# Reading a Nanobody Interface on Ribosomal Protein uS8c, One Change at a Time

The target is uS8c, a protein of the small ribosomal subunit from the dinoflagellate Karenia; the sequence used here may be only one domain of it. The binder is a nanobody, whose three loops, CDR1, CDR2 and CDR3, do most of the recognition.

Target sequence: MMVSDPVSDLFTRIRNAAMRKNKILTVPSTPISRGVAQILFDYNVLDDLQESIELALQKNSPNTLYLSLAYGGGRARTPKLKNIQRLSRPGARKYCKSKRIPRATKGPSILILSTSSGIMTGLQAQKQNLGGEALGYFTC

Starting nanobody: QVQLQESGGGLVQPGGSLRLSCAASGDRFVLTRTGWYRQSPGKQRELVATITGMGTAEHVYSVKGRFTISRENAKNAWYLQMNSLKPEDTGVYYCHARPLVGPDSWGQGTQVTVSS

Computed backbone of the complex, before any changes:
Amino acid sequence: MMVSDPVSDLFTRIRNAAMRKNKILTVPSTPISRGVAQILFDYNVLDDLQESIELALQKNSPNTLYLSLAYGGGRARTPKLKNIQRLSRPGARKYCKSKRIPRATKGPSILILSTSSGIMTGLQAQKQNLGGEALGYFTC
Amino acid sequence: QVQLQESGGGLVQPGGSLRLSCAASGDRFVLTRTGWYRQSPGKQRELVATITGMGTAEHVYSVKGRFTISRENAKNAWYLQMNSLKPEDTGVYYCHARPLVGPDSWGQGTQVTVSS
Repeated sequence: MMVSDPVSDLFTRIRNAAMRKNKILTVPSTPISRGVAQILFDYNVLDDLQESIELALQKNSPNTLYLSLAYGGGRARTPKLKNIQRLSRPGARKYCKSKRIPRATKGPSILILSTSSGIMTGLQAQKQNLGGEALGYFTC
Repeated sequence: QVQLQESGGGLVQPGGSLRLSCAASGDRFVLTRTGWYRQSPGKQRELVATITGMGTAEHVYSVKGRFTISRENAKNAWYLQMNSLKPEDTGVYYCHARPLVGPDSWGQGTQVTVSS
């Protein structure tokens, strides 16, 4: 059975990995997962981010992302990720025009959008005067 | 936009050694694959070696055992140690980076000449 909402699955896997305090989460590398992971890395939710890449001498291997989750120091190891939630879904897509991204502000909640120029935060989309599908948000 | 700067090229006698360095700068980025290419006179640019952020390295057959690629993720830098250099290694060496998101980046090139 194919996953009906790969973005929701991605967010859930990230949330569960942080809750379990796993160091590494692996996910399939797709344009959406790469974009989301880059944003999480930019916000220090991840302390490392790598992709298994087919080198020139190998071919036809699917790429995998390795997300290294960041935790606070000491033995408590509190996740840097506080929350990540899905907004848009296949049966109820949510779109934002660029001037209507006031909910995508800097602070505890960071909006993740899919735009014609790729996956970006609400702040980035607003700065570029772009709208798009509101995939979800996270706090860290 | 990742900007790359090579260093370490020069003139060396056959059998000698050189160490090339590449430094990446710019906005925050993740480099998933980094490497070195070279271009000999009259030929197309060809791969020499690549290394991922996880440390997986690959070298083309003609340089295996003589060249070693390495990478320091904390410094956004990678290196090519070239030992036992031969005249056929002469060319312009370019560092290369593939970010996770965005277009590949190339350095301006550094000349390596192996000649008596």

Residues are numbered sequentially along each chain. The target site combines a helix (R34, G35, Q38, F41, D42), strand residues (L49 to S52, and Y66) and loops (N44, L46, and I53 to Q58). It is largely greasy, with a few charged and polar groups among the hydrophobic ones.

All structures and binding effects here are computed, not measured, and only experiments could confirm them. The starting design has no reliable modelled pose, so its contacts are unknown. Each design below alters the current lead, which is replaced only when a design ranks above it.

## 1. V101Y

Problem: What happens when V101 in the binder's CDR3, a small hydrophobic residue, becomes a large aromatic one with a hydroxyl? The old residue has no contact that can be trusted.

Solution: The design ranks worse, and the starting design stays the current lead. Y101 has no dependable contacts either, so the structure offers no explanation.

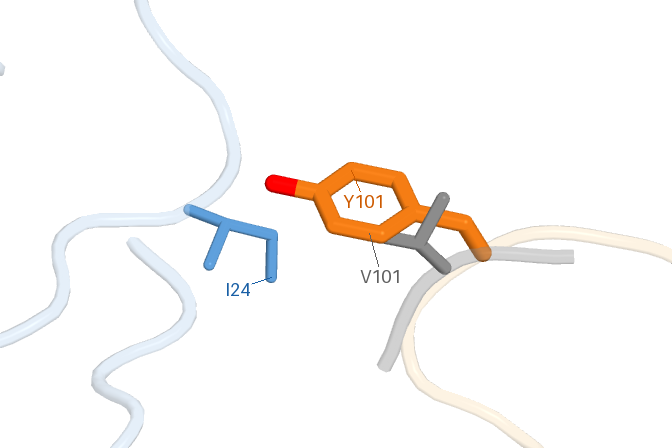
Close-up of V101Y, with the old binder laid onto the new pose; the old side chain is gray, the new one orange, and target residue I24 blue. Each close-up shows one of several predicted models, with close polar atoms joined by dashes; the text follows the consensus of the predictions, so the two can differ.

## 2. E58D and L100A

Problem: Can two binder side chains be trimmed? E58D in CDR2 keeps the negative charge on a shorter side chain, while L100A in CDR3 removes most of a hydrophobic one. Neither old residue has a settled partner on the target.

Solution: This pair is predicted to bind more weakly, so the lead is unchanged. The pose remains uncertain, and nothing separates the effect of one change from the other.

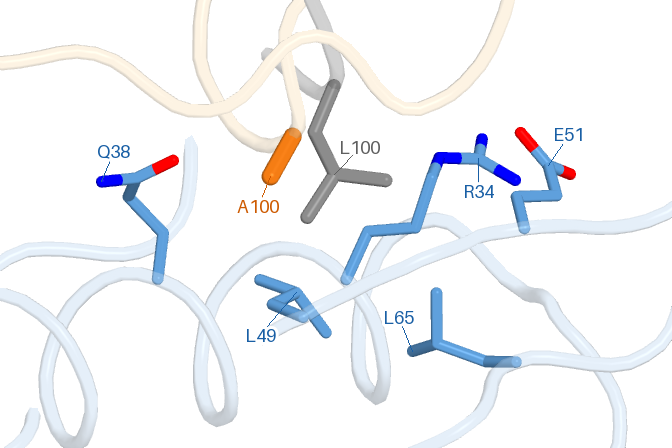
Close-up of L100A, with target residues R34, Q38, L49, E51 and L65.

## 3. F29Y and L100V

Problem: How does the lead respond to gentler changes? F29Y adds a hydroxyl to an aromatic ring in CDR1, and L100V shortens the CDR3 leucine while keeping it hydrophobic. The old contacts are still undefined.

Solution: The design ranks lower than the current lead, which is kept. With no trustworthy pose before or after, the cause stays open.

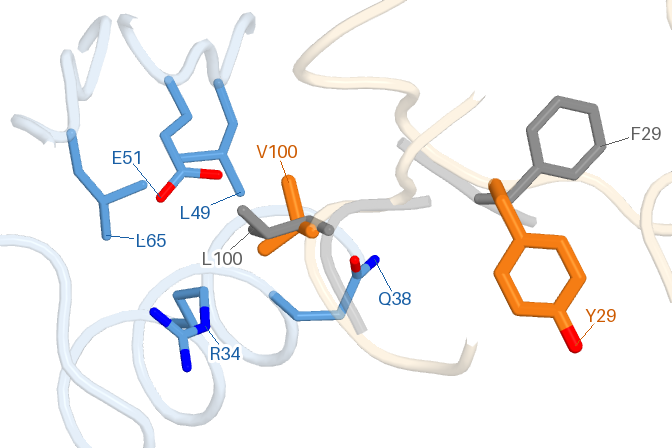
Close-up of L100V and F29Y, with target residues R34, Q38, L49, E51 and L65.

## 4. T52V and E58G

Problem: What do two CDR2 side chains contribute? T52V swaps a hydroxyl for a methyl group, and E58G removes an acidic side chain altogether. What T52 and E58 touch in the lead cannot yet be said.

Solution: The modelled interaction gets weaker, and the starting design remains the lead. Again no reliable contacts emerge, so the result can't be pinned on either position.

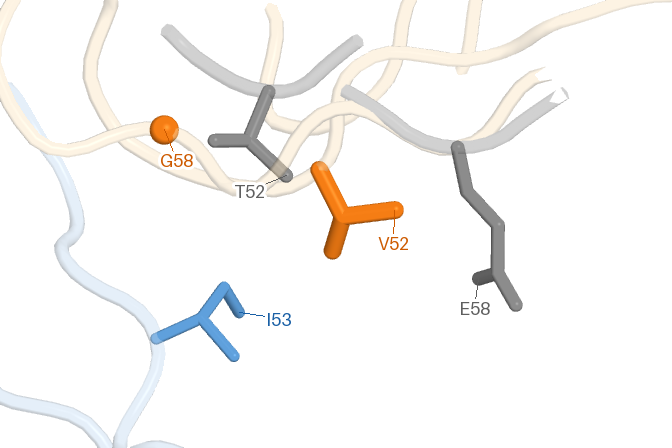
Close-up of T52V and E58G, with the old binder laid onto the new pose and target residue I53.

## 5. R33L

Problem: Should CDR1 position 33 be charged or greasy? R33L replaces a long, positively charged side chain with a hydrophobic one. R33 has no dependable contact in the lead.

Solution: This single change ranks far better and becomes the current lead. The model now settles into a confident pose, in which L33 lightly touches I53 and L55 of the target. A likely reason is that leucine suits these hydrophobic neighbors better than a charged arginine does.

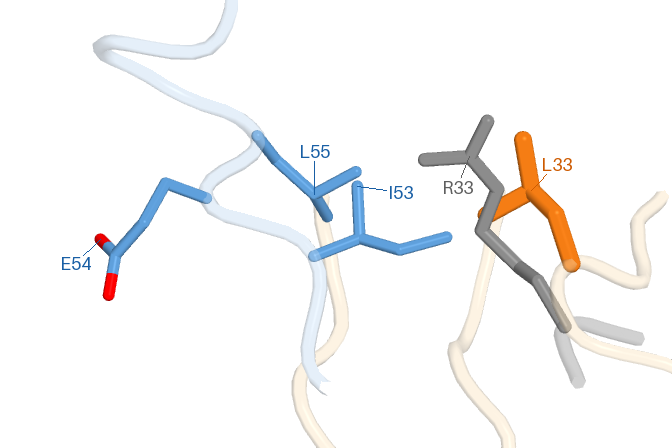
Close-up of R33L, with target residues I53, E54 and L55.

## 6. L33P and E58W

Problem: Does the new pose tolerate a different shape at two positions? L33P puts a rigid proline where L33 lightly meets I53 and L55. E58W puts a bulky aromatic where E58 rests against L55.

Solution: The design ranks far worse, and the R33L design stays in the lead. The confident pose disappears, taking both sets of contacts with it. Proline's rigidity or tryptophan's bulk could be responsible, but the pair cannot tell them apart.

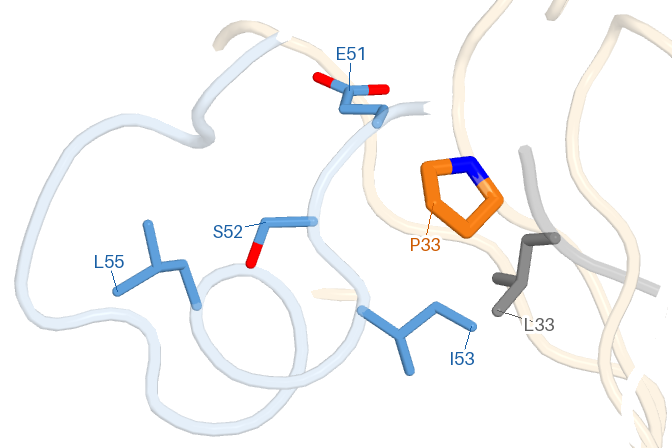
Close-up of L33P, with target residues E51, S52, I53 and L55.

## 7. E58L and L100Y

Problem: Would more hydrophobic surface help? E58L exchanges the acid beside L55 for a greasy side chain. L100Y enlarges a CDR3 residue that sits against R34, L49 and E51.

Solution: The pair is predicted to weaken binding by a large margin, so the lead does not move. No reliable contacts survive. Tyrosine may be too large for the space leucine filled, though the loss of the acid at 58 could matter as much.

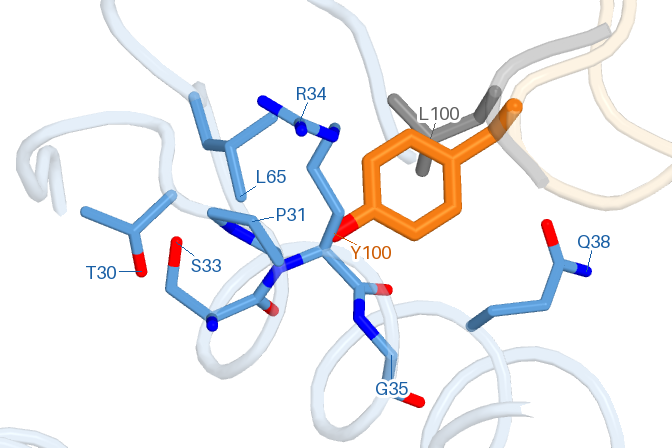
Close-up of L100Y, with the variant laid onto the earlier design's pose and target residues T30, P31, S33, R34, G35, Q38 and L65.

## 8. T32S and L100I

Problem: What do two conservative changes do? T32S keeps the hydroxyl but drops a methyl group in CDR1, where T32 lies against E51. L100I reshapes the hydrophobic side chain that meets R34, L49 and E51.

Solution: The design is predicted to bind more tightly and becomes the current lead. S32 adds a hydrogen bond to E51, while I100 keeps the same three neighbors. Elsewhere, the binder's R28 forms a salt bridge with D42 and L33 sits more firmly against I53, though T52 loses L55. The smaller serine may fit E51 more easily, but the two changes share the credit.

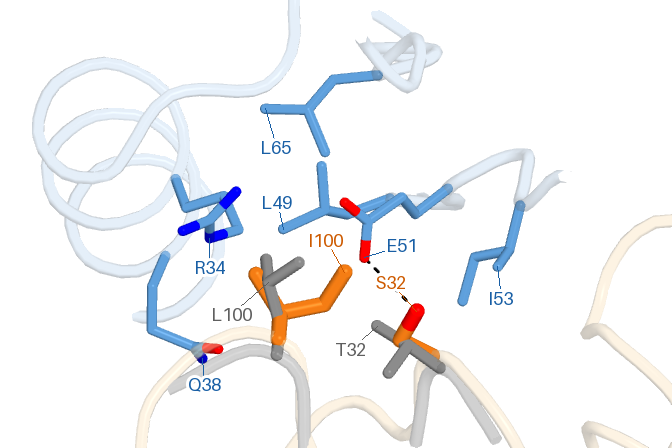
Close-up of L100I and T32S, with target residues R34, Q38, L49, E51, I53 and L65.

## 9. L33M and G53R

Problem: Can extra reach add contacts? L33M offers a more flexible hydrophobic side chain at I53. G53R gives a long positive one to a CDR2 glycine that only grazes Q50.

Solution: The design ranks far lower, and the current lead is kept. Yet M33 still meets I53, and R53 gains a salt bridge with D48 and fuller contact with Q50. These contacts do not explain the drop; they show that an added salt bridge need not bring a better rank.

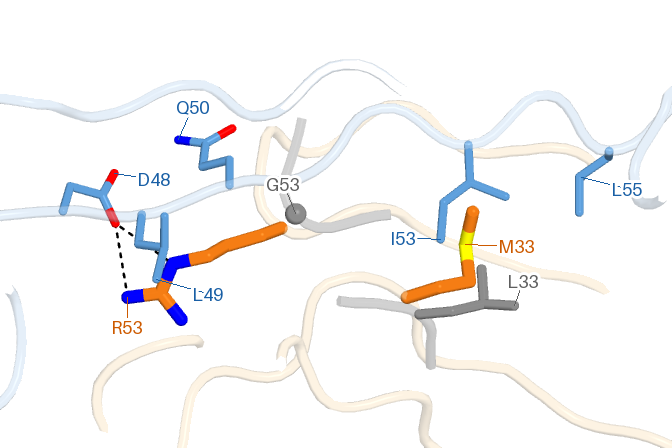
Close-up of G53R and L33M, with target residues D48, L49, Q50, I53 and L55.

## 10. F29I and M54V

Problem: Do smaller hydrophobic side chains serve the first two loops? F29I removes an aromatic ring that makes slight contact with Q38. M54V replaces a long, flexible side chain resting against Q50 and Y66 with a compact one.

Solution: The modelled interaction gets stronger, and this design takes the lead. I29 has no steady target contact, while V54 sits against S52 and Y66. R28 gives up D42, but its backbone now hydrogen-bonds to Q38 and its side chain to the backbone of L46; T52 also regains L55. Compact valine may suit its spot better than methionine, though F29I could contribute.

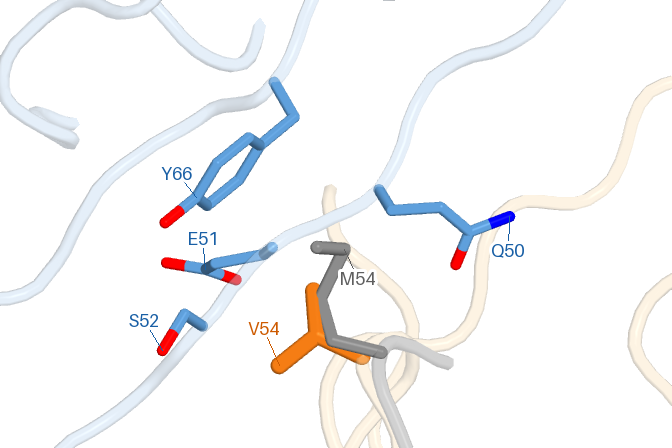
Close-up of M54V, with target residues Q50, E51, S52 and Y66.

## 11. T52S and R98Q

Problem: How much do a methyl group and a charge matter here? T52S trims the CDR2 side chain that lies against L55. R98Q neutralizes a CDR3 arginine that only brushes I53.

Solution: The design ranks worse, so the lead from the previous trial stands. S52 loses L55 and makes only faint contact with E51 and I53, and Q98 touches I53 as lightly as R98 did. A new hydrogen bond from the binder's N73 to Q50 does not offset this. Losing threonine's methyl group probably costs hydrophobic contact with L55.

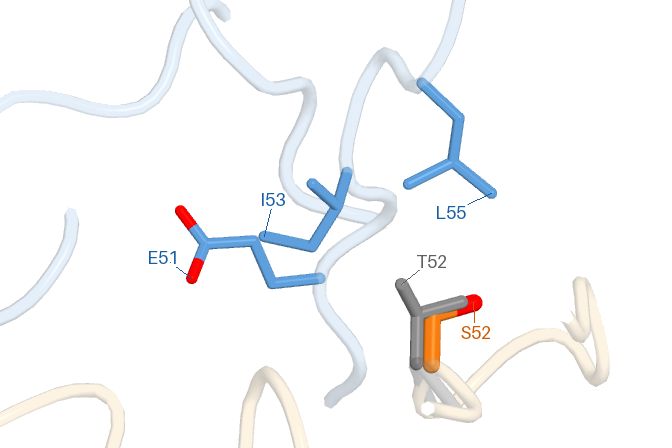
Close-up of T52S, with target residues E51, I53 and L55.

## 12. L33I and T52P

Problem: Can the hydrophobic contacts be kept with different shapes? L33I moves the branch of the side chain that meets I53. T52P replaces the threonine at L55 with a rigid proline.

Solution: This pair is predicted to bind much more weakly, and the current lead holds. I33 keeps I53, but P52 shifts from L55 to I53, and E58 loses L57. V54 gains Q50, and N73 gains a hydrogen bond to it. The lost L55 and L57 contacts may underlie the drop, although neither change is isolated.

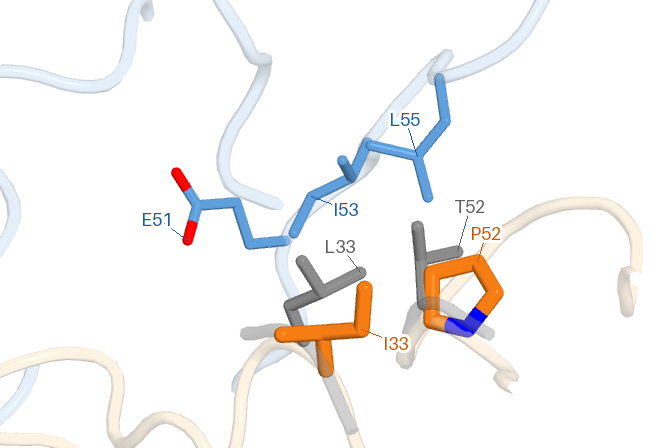
Close-up of T52P and L33I, with target residues E51, I53 and L55.

## 13. V54A

Problem: How much side chain does position 54 need? V54A, made alone, cuts the CDR2 valine that lies against S52 and Y66 down to a single methyl group.

Solution: The design ranks far worse, leaving the lead in place. A54 has no steady contact with the target. Alanine is probably too small to fill valine's place, and here no second change clouds the reading.

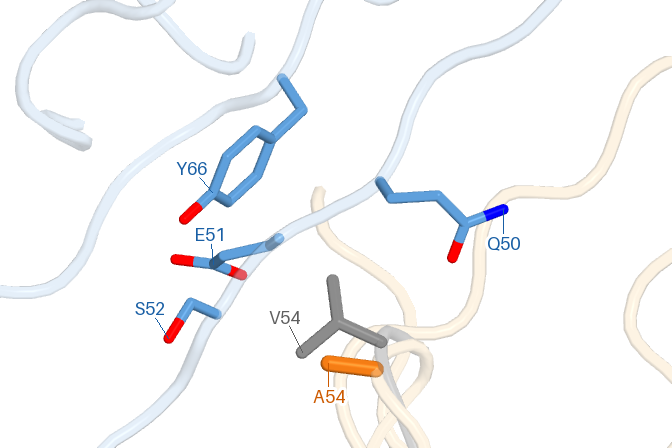
Close-up of V54A, with target residues Q50, E51, S52 and Y66.

## 14. I100L and V101T

Problem: How particular is the CDR3 tip? I100L changes a side chain resting on R34 and L49, at a position whose backbone also hydrogen-bonds to R34. V101T adds polarity where V101 meets R34 and Q38.

Solution: The modelled interaction gets far weaker, and the current lead survives. Neither new residue has a reliable contact. Leucine at 100 supported a confident pose in an earlier lead, so threonine's polarity is a plausible culprit, but the pair leaves this unproven.

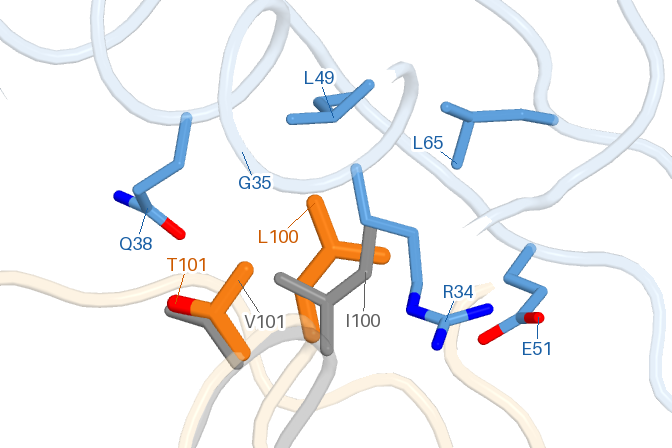
Close-up of I100L and V101T, with target residues R34, G35, Q38, L49, E51 and L65.

## 15. S32N and E58M

Problem: Can two hydrogen-bonding residues be replaced? S32N enlarges the CDR1 side chain bonded to E51. E58M removes the charge from a CDR2 residue that lies against L55, A56 and L57 and whose side chain hydrogen-bonds to the backbone of A56 and L57.

Solution: The design ranks far lower and does not displace the lead. The confident pose is lost. Methionine cannot replace glutamate's charged, hydrogen-bonding group, a likely part of the cause, but S32N may also contribute.

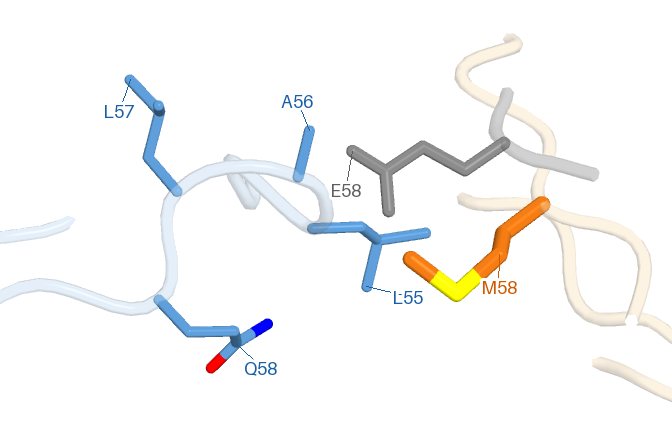
Close-up of E58M, with target residues L55, A56, L57 and Q58.

## The overall best

The best design is the one from trial 10, carrying R33L, T32S, L100I, F29I and M54V. It ranks far better than the start, with a confident predicted interface.

Final nanobody: QVQLQESGGGLVQPGGSLRLSCAASGDRIVLSLTGWYRQSPGKQRELVATITGVGTAEHVYSVKGRFTISRENAKNAWYLQMNSLKPEDTGVYYCHARPIVGPDSWGQGTQVTVSS

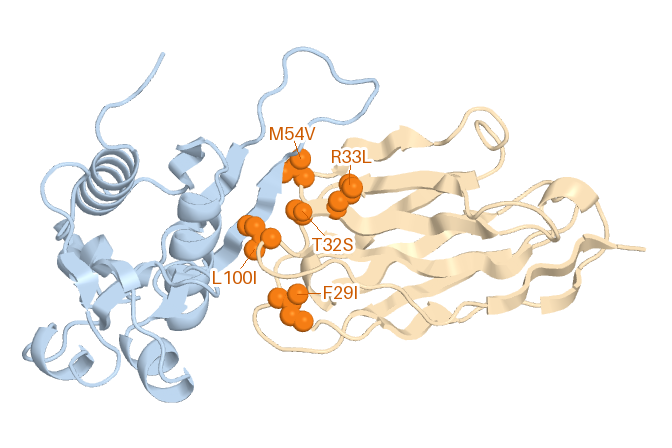
The whole final complex, with the target pale blue, the binder pale orange, and the side chains that differ from the start shown as orange spheres.

## What this target wants from a binder

The predictions favor a mostly hydrophobic surface with a few well-placed polar groups. At 33, leucine facing I53 is far better than arginine, the clearest gain from a single change. Methionine and isoleucine keep that contact but rank far worse in pairs, so contact alone is no guarantee.

In CDR2, position 54 wants a compact hydrophobic side chain against S52 and Y66: valine serves, and alanine is too little. Threonine at 52 meets L55, and every replacement ranks lower, though always alongside another change. Glutamate at 58 combines contact with the L55 to L57 loop and hydrogen bonds to its backbone. Shorter, greasy, aromatic and absent side chains all do worse there, again only in pairs.

In CDR3, a mid-sized hydrophobic residue at 100 suits R34 and L49, with isoleucine in the best design. Valine at 101 lies by R34 and Q38; tyrosine ranks worse alone, and threonine does so in a pair. In CDR1, a small hydroxyl residue at 32 suits E51, while R28, never varied, bonds to N44 and to the backbone of F41 and L46.

What to avoid, then, is charge at 33, too small a side chain at 54 and, more tentatively, bulk at 100 or loss of the acid at 58. New contacts, even a salt bridge, should not be taken as proof of a better design.